Designing a minibinder for an InsJ-like helix-turn-helix protein

The starting design is a helical minibinder of 94 residues, set against the insertion element IS150 protein InsJ-like helix-turn-helix domain-containing protein of Piscirickettsia salmonis.

Target sequence: MSRQQYSSSKKFQIALEAIKGKETIAALSTKHGIAPTLISKWKKDLLERGCELFEKVYKTSDVRLEHERDQLFKKVGELSLEVDYLKKGFASI

Starting design: SDEDAQVAMDVIGFFIDQAIEGLKKLGNGPLHKEAIEVLSRIKKAMEKKLKAGASADEVKKAMREEYDKASDKVKKILKDVLDFFLEIIDDILN

A model of the two together, with the target as the first chain:
């Protein structure tokens, strides 16, 4: 009798269940009949790939630099309006 | 299958939701807002096609179409993220 040991869909499902943590790895092992070390491996593989990728997105200098630039331009705009107000006040004489 | 479609939605949806939450914590600039919007549209396009029983290729095309609407800066930021999602679609549905 021939069968695939674990489908990709099954691996992803169990890895996600383990990441969410509603059940322990031991409980998932008993529930699915799969060794706890293998479930731990699937959890680790999926979490590392996903989290490291999104950490790159979150910490990219372009995203952070864009935010810092926008805050600086906002401050410059506020100061420019204050200068214009003072100029108009003095010129209205 | 319906089960595979649900697993794909659950897994990819989880990572999209985590990315959106992280981007919200980083700031409120236009780059952050666009990246969040593009991720939300990719998620919705994926879910619509998966619920309709679309093929892996049709799901990936729909996700790629939403990505392609993004600005060049957001495309650069999200390219590897999109590739990760497309690989998961292939792994689960093919």

The binder's first helix lays V11, F14 and F15 across a largely hydrophobic surface that includes target F12, L16, I19, L46 and F54. Its second helix meets target V63 and E66. Its fourth rests F84 against target R49 and L53, flanked by salt bridges from binder D80 and E87 to target K56 and R49. The structures and binding effects here are computed predictions, presumably sensible guesses, and none has been measured.

1. Binder D10, in the first helix, grazes target L16, while G27, in a binder loop, has no steady partner. What do D10Y and G27A do together? They bring a large predicted loss, and the starting design stays. Y10 lies against target L16 and hydrogen bonds to K20, and A27 brushes target A91. However, the binder shifts and its F14 leaves target I19, so the new contacts may come at the expense of a better fit.

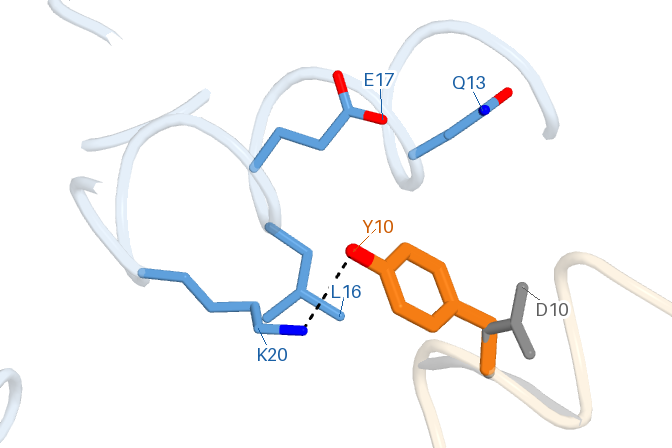
D10Y is shown near target L16 and K20, with the old binder laid onto the new pose, the old side chain gray, the new one orange and target residues blue. In every panel, a dashed line is a polar contact in that particular model; the text counts only contacts that most of the models share.

2. What about K76I, at a fourth-helix position with no lasting target contact? Computed binding stays level, and the change is dropped. I76 only skims target T60, probably burying too little surface to matter. The pose also moves, giving binder D91 a backbone hydrogen bond to target S8.

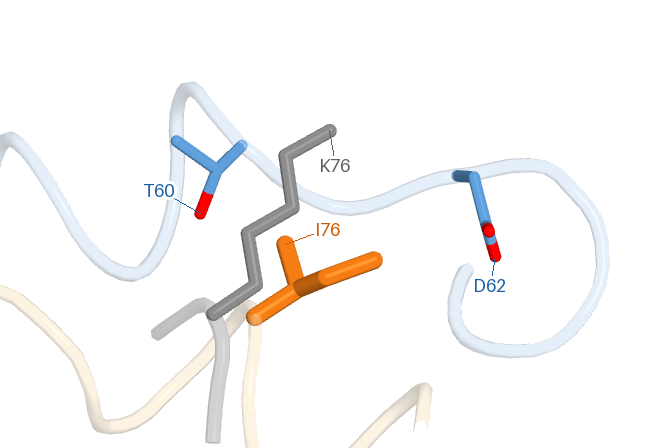
K76I is shown beside target T60 and D62.

3. Binder V7 rests against target Q13 from the first helix. How does the polar change V7N fare? Predicted binding is about the same, so valine stays. In a shifted pose, N7 still meets target Q13 and adds a hydrogen bond to S9. That bond may merely replace one the amide would make with water.

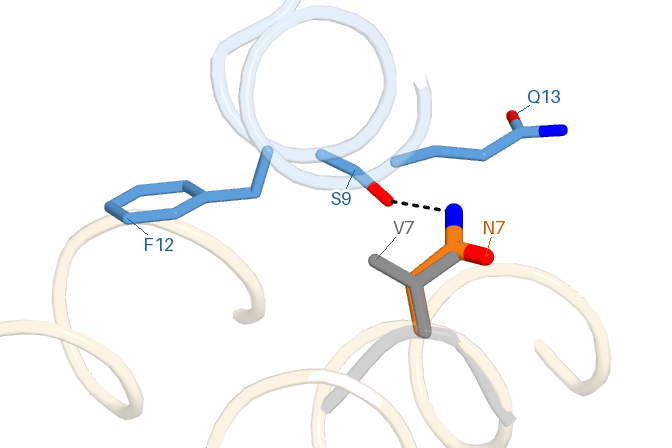
V7N appears with target S9, F12 and Q13.

4. Binder Q18, in the first helix, makes a backbone hydrogen bond to target Y58, and binder I77, in the fourth, sits against target V57 and T60. What follows from Q18I with I77D? There is no clear predicted gain or loss, and neither is kept. The pose shifts, but the backbone bond survives, while D77 only grazes the old partners. Close packing at binder position 77 may be dispensable here, or the changes may offset each other.

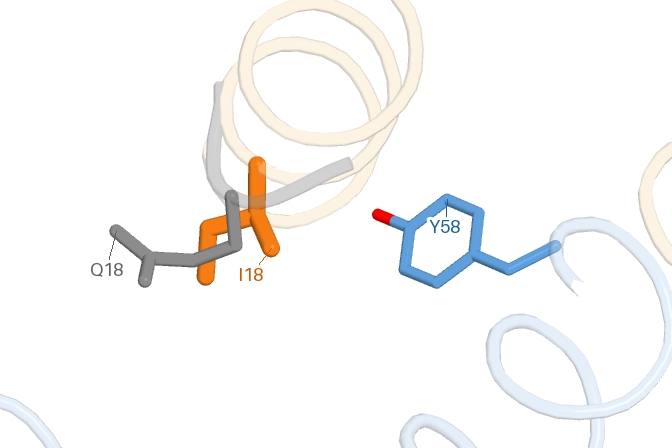
Q18I is drawn next to target Y58.

5. Binder D4, in the first helix, hydrogen bonds to target S9, and binder H32, in the second, leans on target V63. How do D4N and H32L fare? Computed binding goes up, and this variant becomes the best design so far. Both positions keep their partners, and L32 adds a backbone hydrogen bond to target E66. As the pose shifts, binder L26 and L31 gain backbone bonds to target H67 and E66 respectively, and L31 meets target D62. This region plausibly settles more snugly, though neither change can be credited alone.

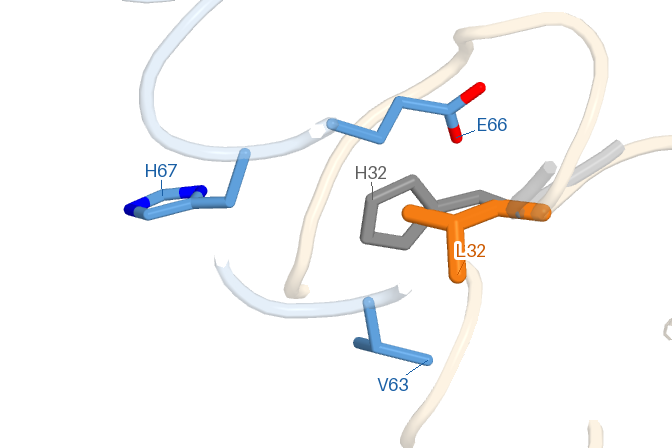
H32L is shown with target V63, E66 and H67.

6. Binder F15 reaches from the first helix to target L46, G50 and F54. What happens with F15M? The result is a predicted loss, so phenylalanine stays. M15 holds only target L46. Binder A19 also loses target F54 and binder F84 loses target G50, although binder I77 gains target T60. A broad ring probably covers the space beside a glycine better than a thin, flexible chain does.

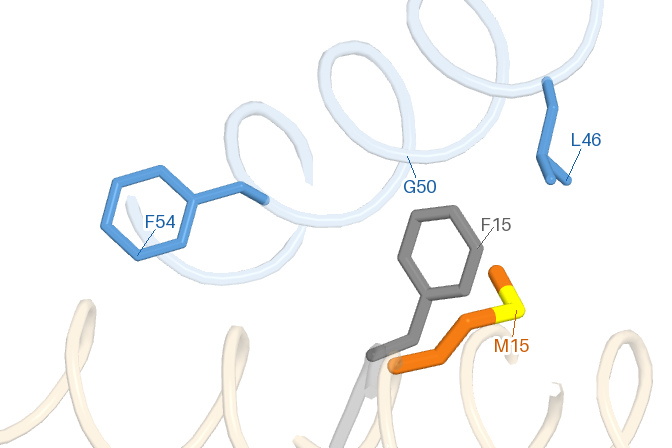
F15M appears among target L46, G50 and F54.

7. Does L23M matter, where the first-helix leucine lies against target Y58? Computed binding hardly moves, and leucine is retained. M23 just brushes target V57, and binder F84 loses target G50. These contacts seem to contribute little on their own.

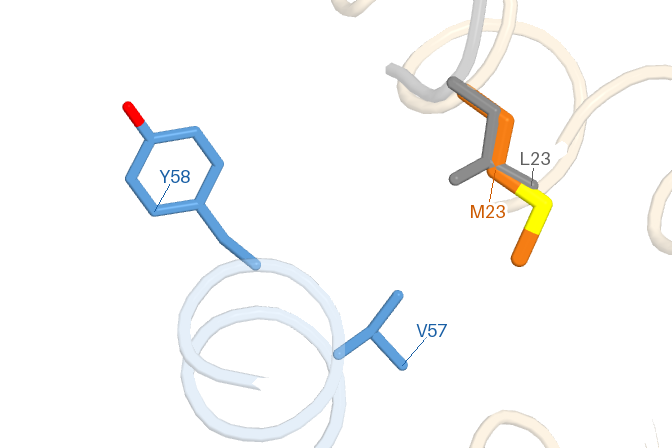
L23M is drawn beside target V57 and Y58.

8. The small binder A19, also in the first helix, touches target F54. What does the much bulkier A19F do? It gives a predicted gain and joins the best design so far. F19 meets target F54, while binder F15 gives up its own contact with that ring. The new residue gains no extra partner, but a phenyl ring likely buries more of this one than a methyl group can.

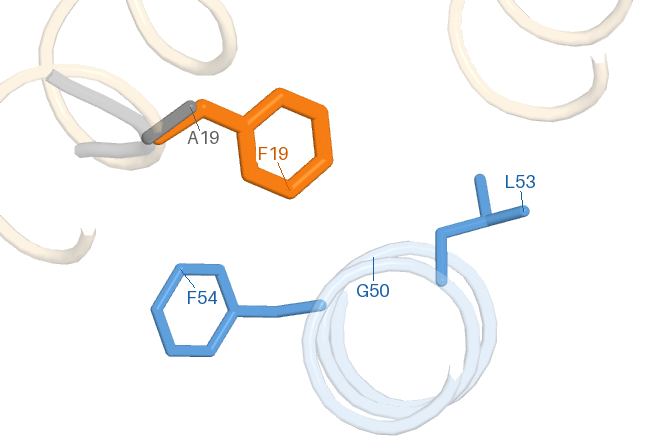
A19F is shown with target G50, L53 and F54.

9. Binder L32 touches target V63 and has a backbone bond to E66, while binder F84 covers target L46, R49 and L53. What comes of L32D with F84M? Computed binding goes down, and both are discarded. D32 hydrogen bonds to target S61 and the backbone of D62 and V63, but brings its negative charge close to that of D62. M84 no longer reaches target L46. Binder L26 and N28 lose backbone bonds to target H67 and D70, and binder L31 leaves target V63. Charge repulsion and thinner packing could each contribute.

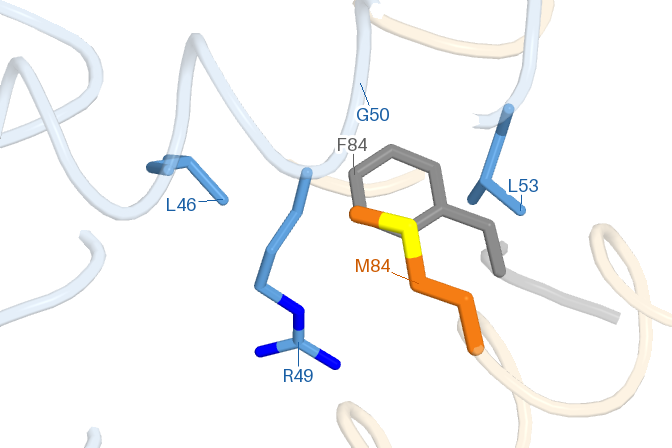
F84M appears with target L46, R49, G50 and L53.

10. How does L32I fare, reshaping the same leucine next to target V63 and E66? Predicted binding is essentially unchanged, so leucine remains. I32 keeps the backbone bond and leans on target E66 instead of V63, while binder I77 picks up target T60. The site appears tolerant of a differently branched hydrophobic side chain.

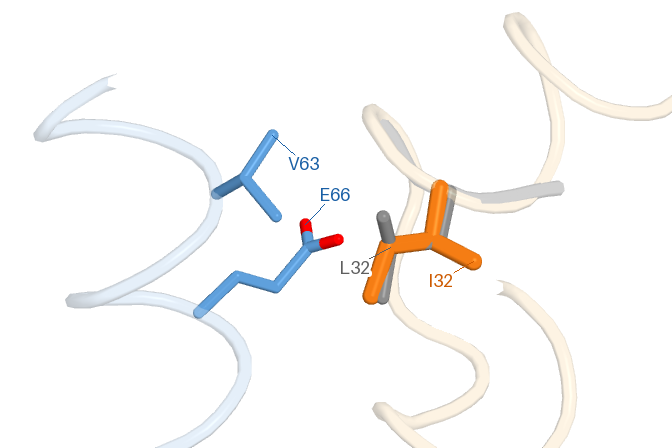
L32I is drawn near target V63 and E66.

11. In the fourth helix, binder I77 now touches target V57 and V63, and binder F84 spans target L46, R49 and L53. What do I77P and F84Y do? Computed binding falls sharply, and neither is carried forward. P77 meets target V57 and T60, Y84 loses target L46, and binder N28 loses its backbone bond to target D70. Proline lacks the backbone hydrogen that a helix relies on, and tyrosine's hydroxyl may suit a greasy site poorly. Either could be responsible.

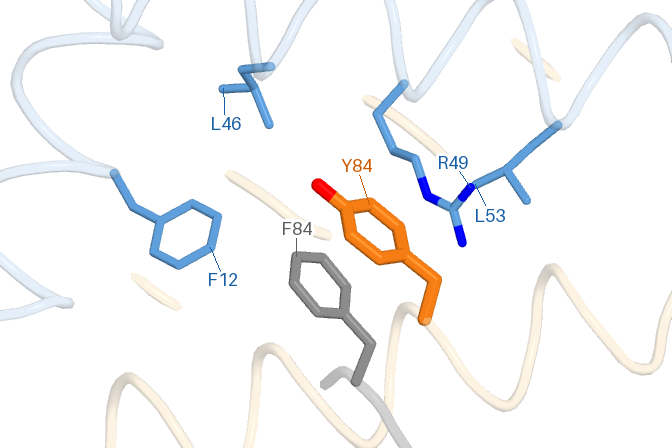
F84Y is shown among target F12, L46, R49 and L53.

12. Along the first helix, binder V11 nestles against target F12 and L16, and binder L26 touches target Y58, with a backbone bond to H67. What happens with V11Q and L26Q? The predicted loss is large, and the variant is set aside. It cannot be placed reliably on the target, so its contacts are unknown. Polar amides are presumably costly to bury against these nonpolar surfaces, but the two changes cannot be judged separately.

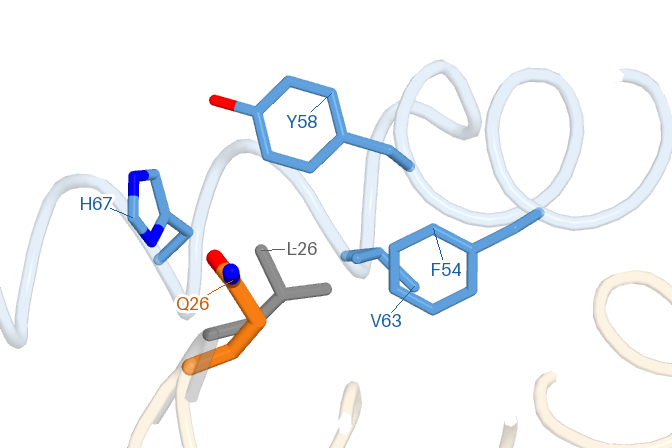
L26Q appears near target F54, Y58, V63 and H67, with the variant laid onto the earlier design's pose.

13. Binder F14 spreads from the first helix over target L16, I19 and K20. What is the effect of F14V? Computed binding drops, and the ring stays. V14 reaches only target L16. Elsewhere, binder L26 gains target F54 and binder D91 loses target F12. Valine is hydrophobic but probably too short to span this patch, and it is also less at home in a helix.

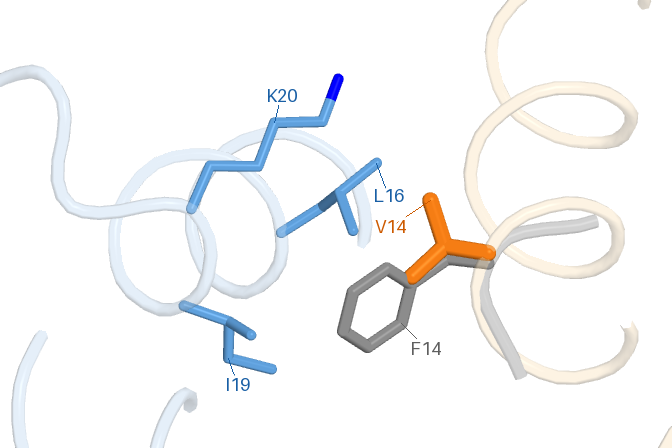
F14V is drawn with target L16, I19 and K20.

14. What about F84W, which enlarges the binder ring facing target L46, R49 and L53? A predicted gain makes this the best design so far. W84 keeps those partners and adds target G50, and binder I77 gains target T60. The wider ring likely fills the surface beside the glycine more fully. That apparently outweighs losing the salt bridge from binder E87 to target R49 and the contact of binder D91 with target F12.

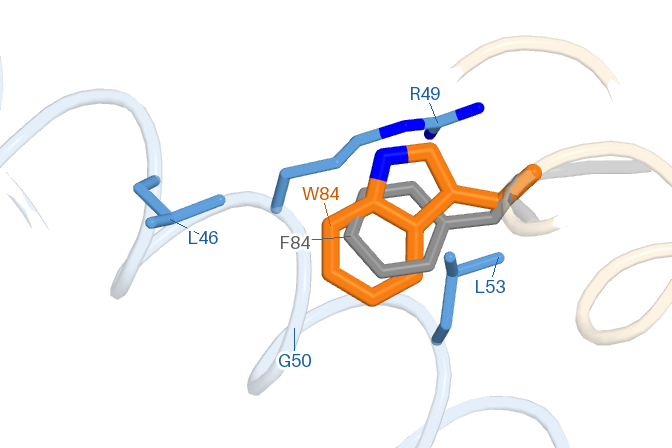
F84W is shown against target L46, R49, G50 and L53.

15. Binder P30, in the second helix, lightly brushes target E66 and R69, and binder I92, in the fourth, sits against target S9 and F12. How do P30E and I92H fare? They produce a predicted loss and are dropped. E30 only grazes target E66, while H92 keeps its position's partners and adds a hydrogen bond to target S9. The contacts offer no clear explanation, though histidine may suit target F12 less well than isoleucine does.

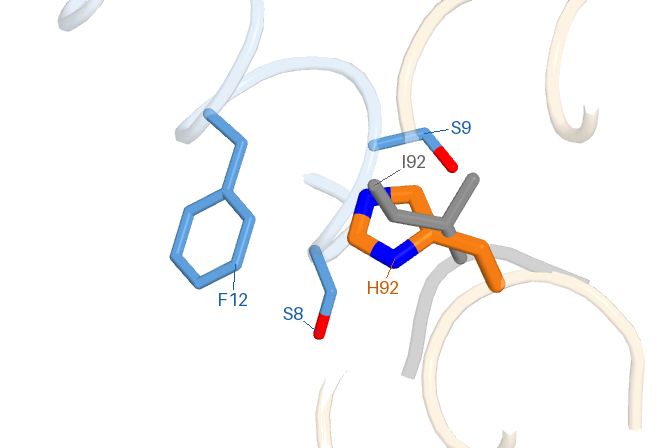
I92H appears beside target S8, S9 and F12.

16. Binder L32 still rests on target V63, with its backbone bond to E66. Does the aromatic change L32F make a difference? Computed binding holds steady, and leucine is kept. F32 lies against target V63, E66 and H67 but lacks the backbone bond, and binder L31 gains packing against target E66. The extra surface may roughly balance the missing bond.

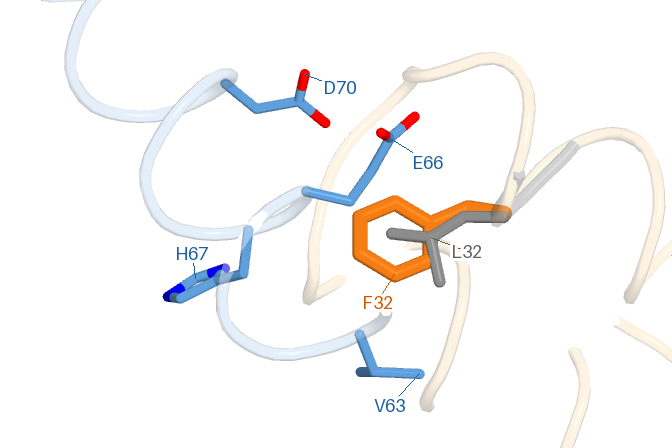
L32F is drawn with target V63, E66, H67 and D70.

17. Binder K73, in the fourth helix, lies against target D62. What does K73R bring? Predicted binding stays much as it was, so lysine remains. R73 forms a salt bridge with target D62, but lysine already supplies a positive charge there, which may leave little to gain.

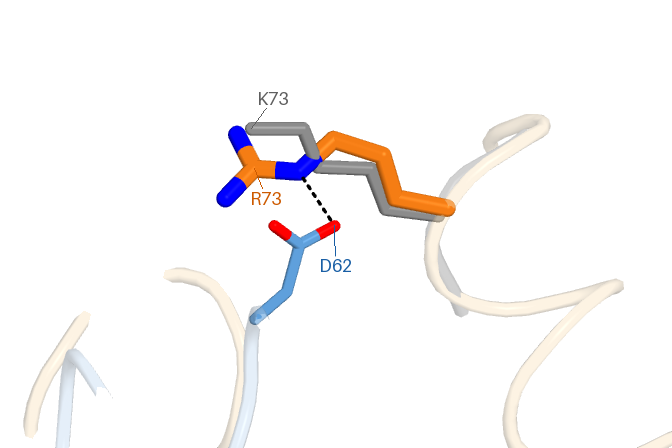
K73R is shown next to target D62.

18. What happens with P30Y, replacing the binder proline that skims target E66 and R69? Computed binding is about level, and the change is not kept. Y30 makes a backbone hydrogen bond to target E66, but its ring seems to find no surface to settle against.

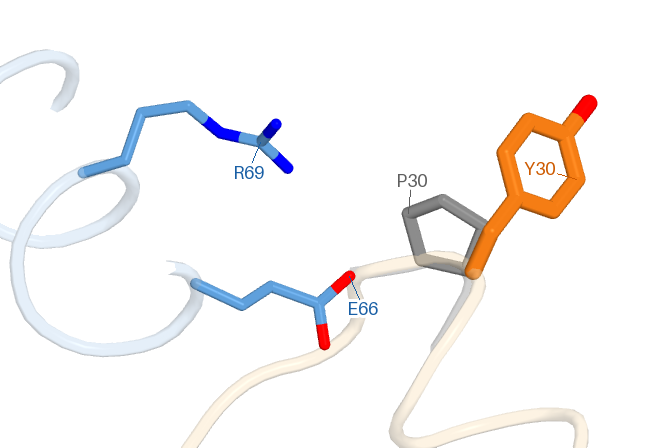
P30Y appears near target E66 and R69.

The best design overall is variant 14, which carries D4N, A19F, H32L and F84W. It shows a large predicted gain over the start, and its interface is modelled with confidence.

Final design: SDENAQVAMDVIGFFIDQFIEGLKKLGNGPLLKEAIEVLSRIKKAMEKKLKAGASADEVKKAMREEYDKASDKVKKILKDVLDWFLEIIDDILN

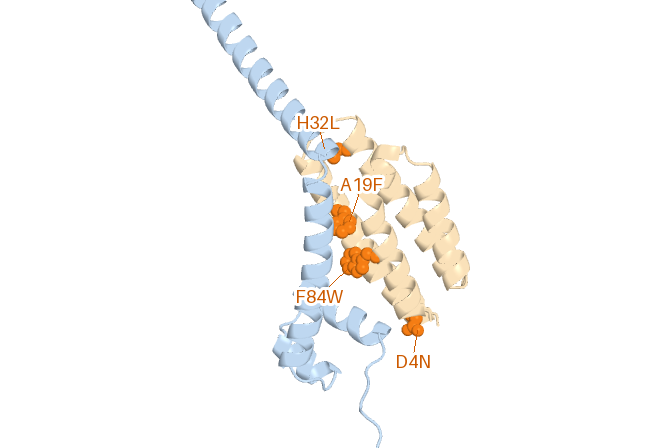
The final complex is shown with the target pale blue, the binder pale orange and the side chains that differ from the start as orange spheres.

The predictions favor broad aromatic side chains over this target's hydrophobic face: binder F14 on target L16, I19 and K20; binder F15 on target L46 and G50; binder F19 on target F54; and binder W84 on target L46, R49, G50 and L53. At each of these binder positions, a single change favors the larger of the residues compared.

Around that core, the predictions favor keeping binder V11, L26 and I92 nonpolar, although this evidence comes from paired changes. Binder position 32, by target V63 and E66, takes leucine, isoleucine or phenylalanine about equally well. An added hydrogen bond at binder position 7 or salt bridge at 73 brings no clear predicted gain. The things to avoid are shrinking the core rings and, less certainly, putting polar groups on hydrophobic patches, an acid beside target D62, or a proline within the binder's fourth helix.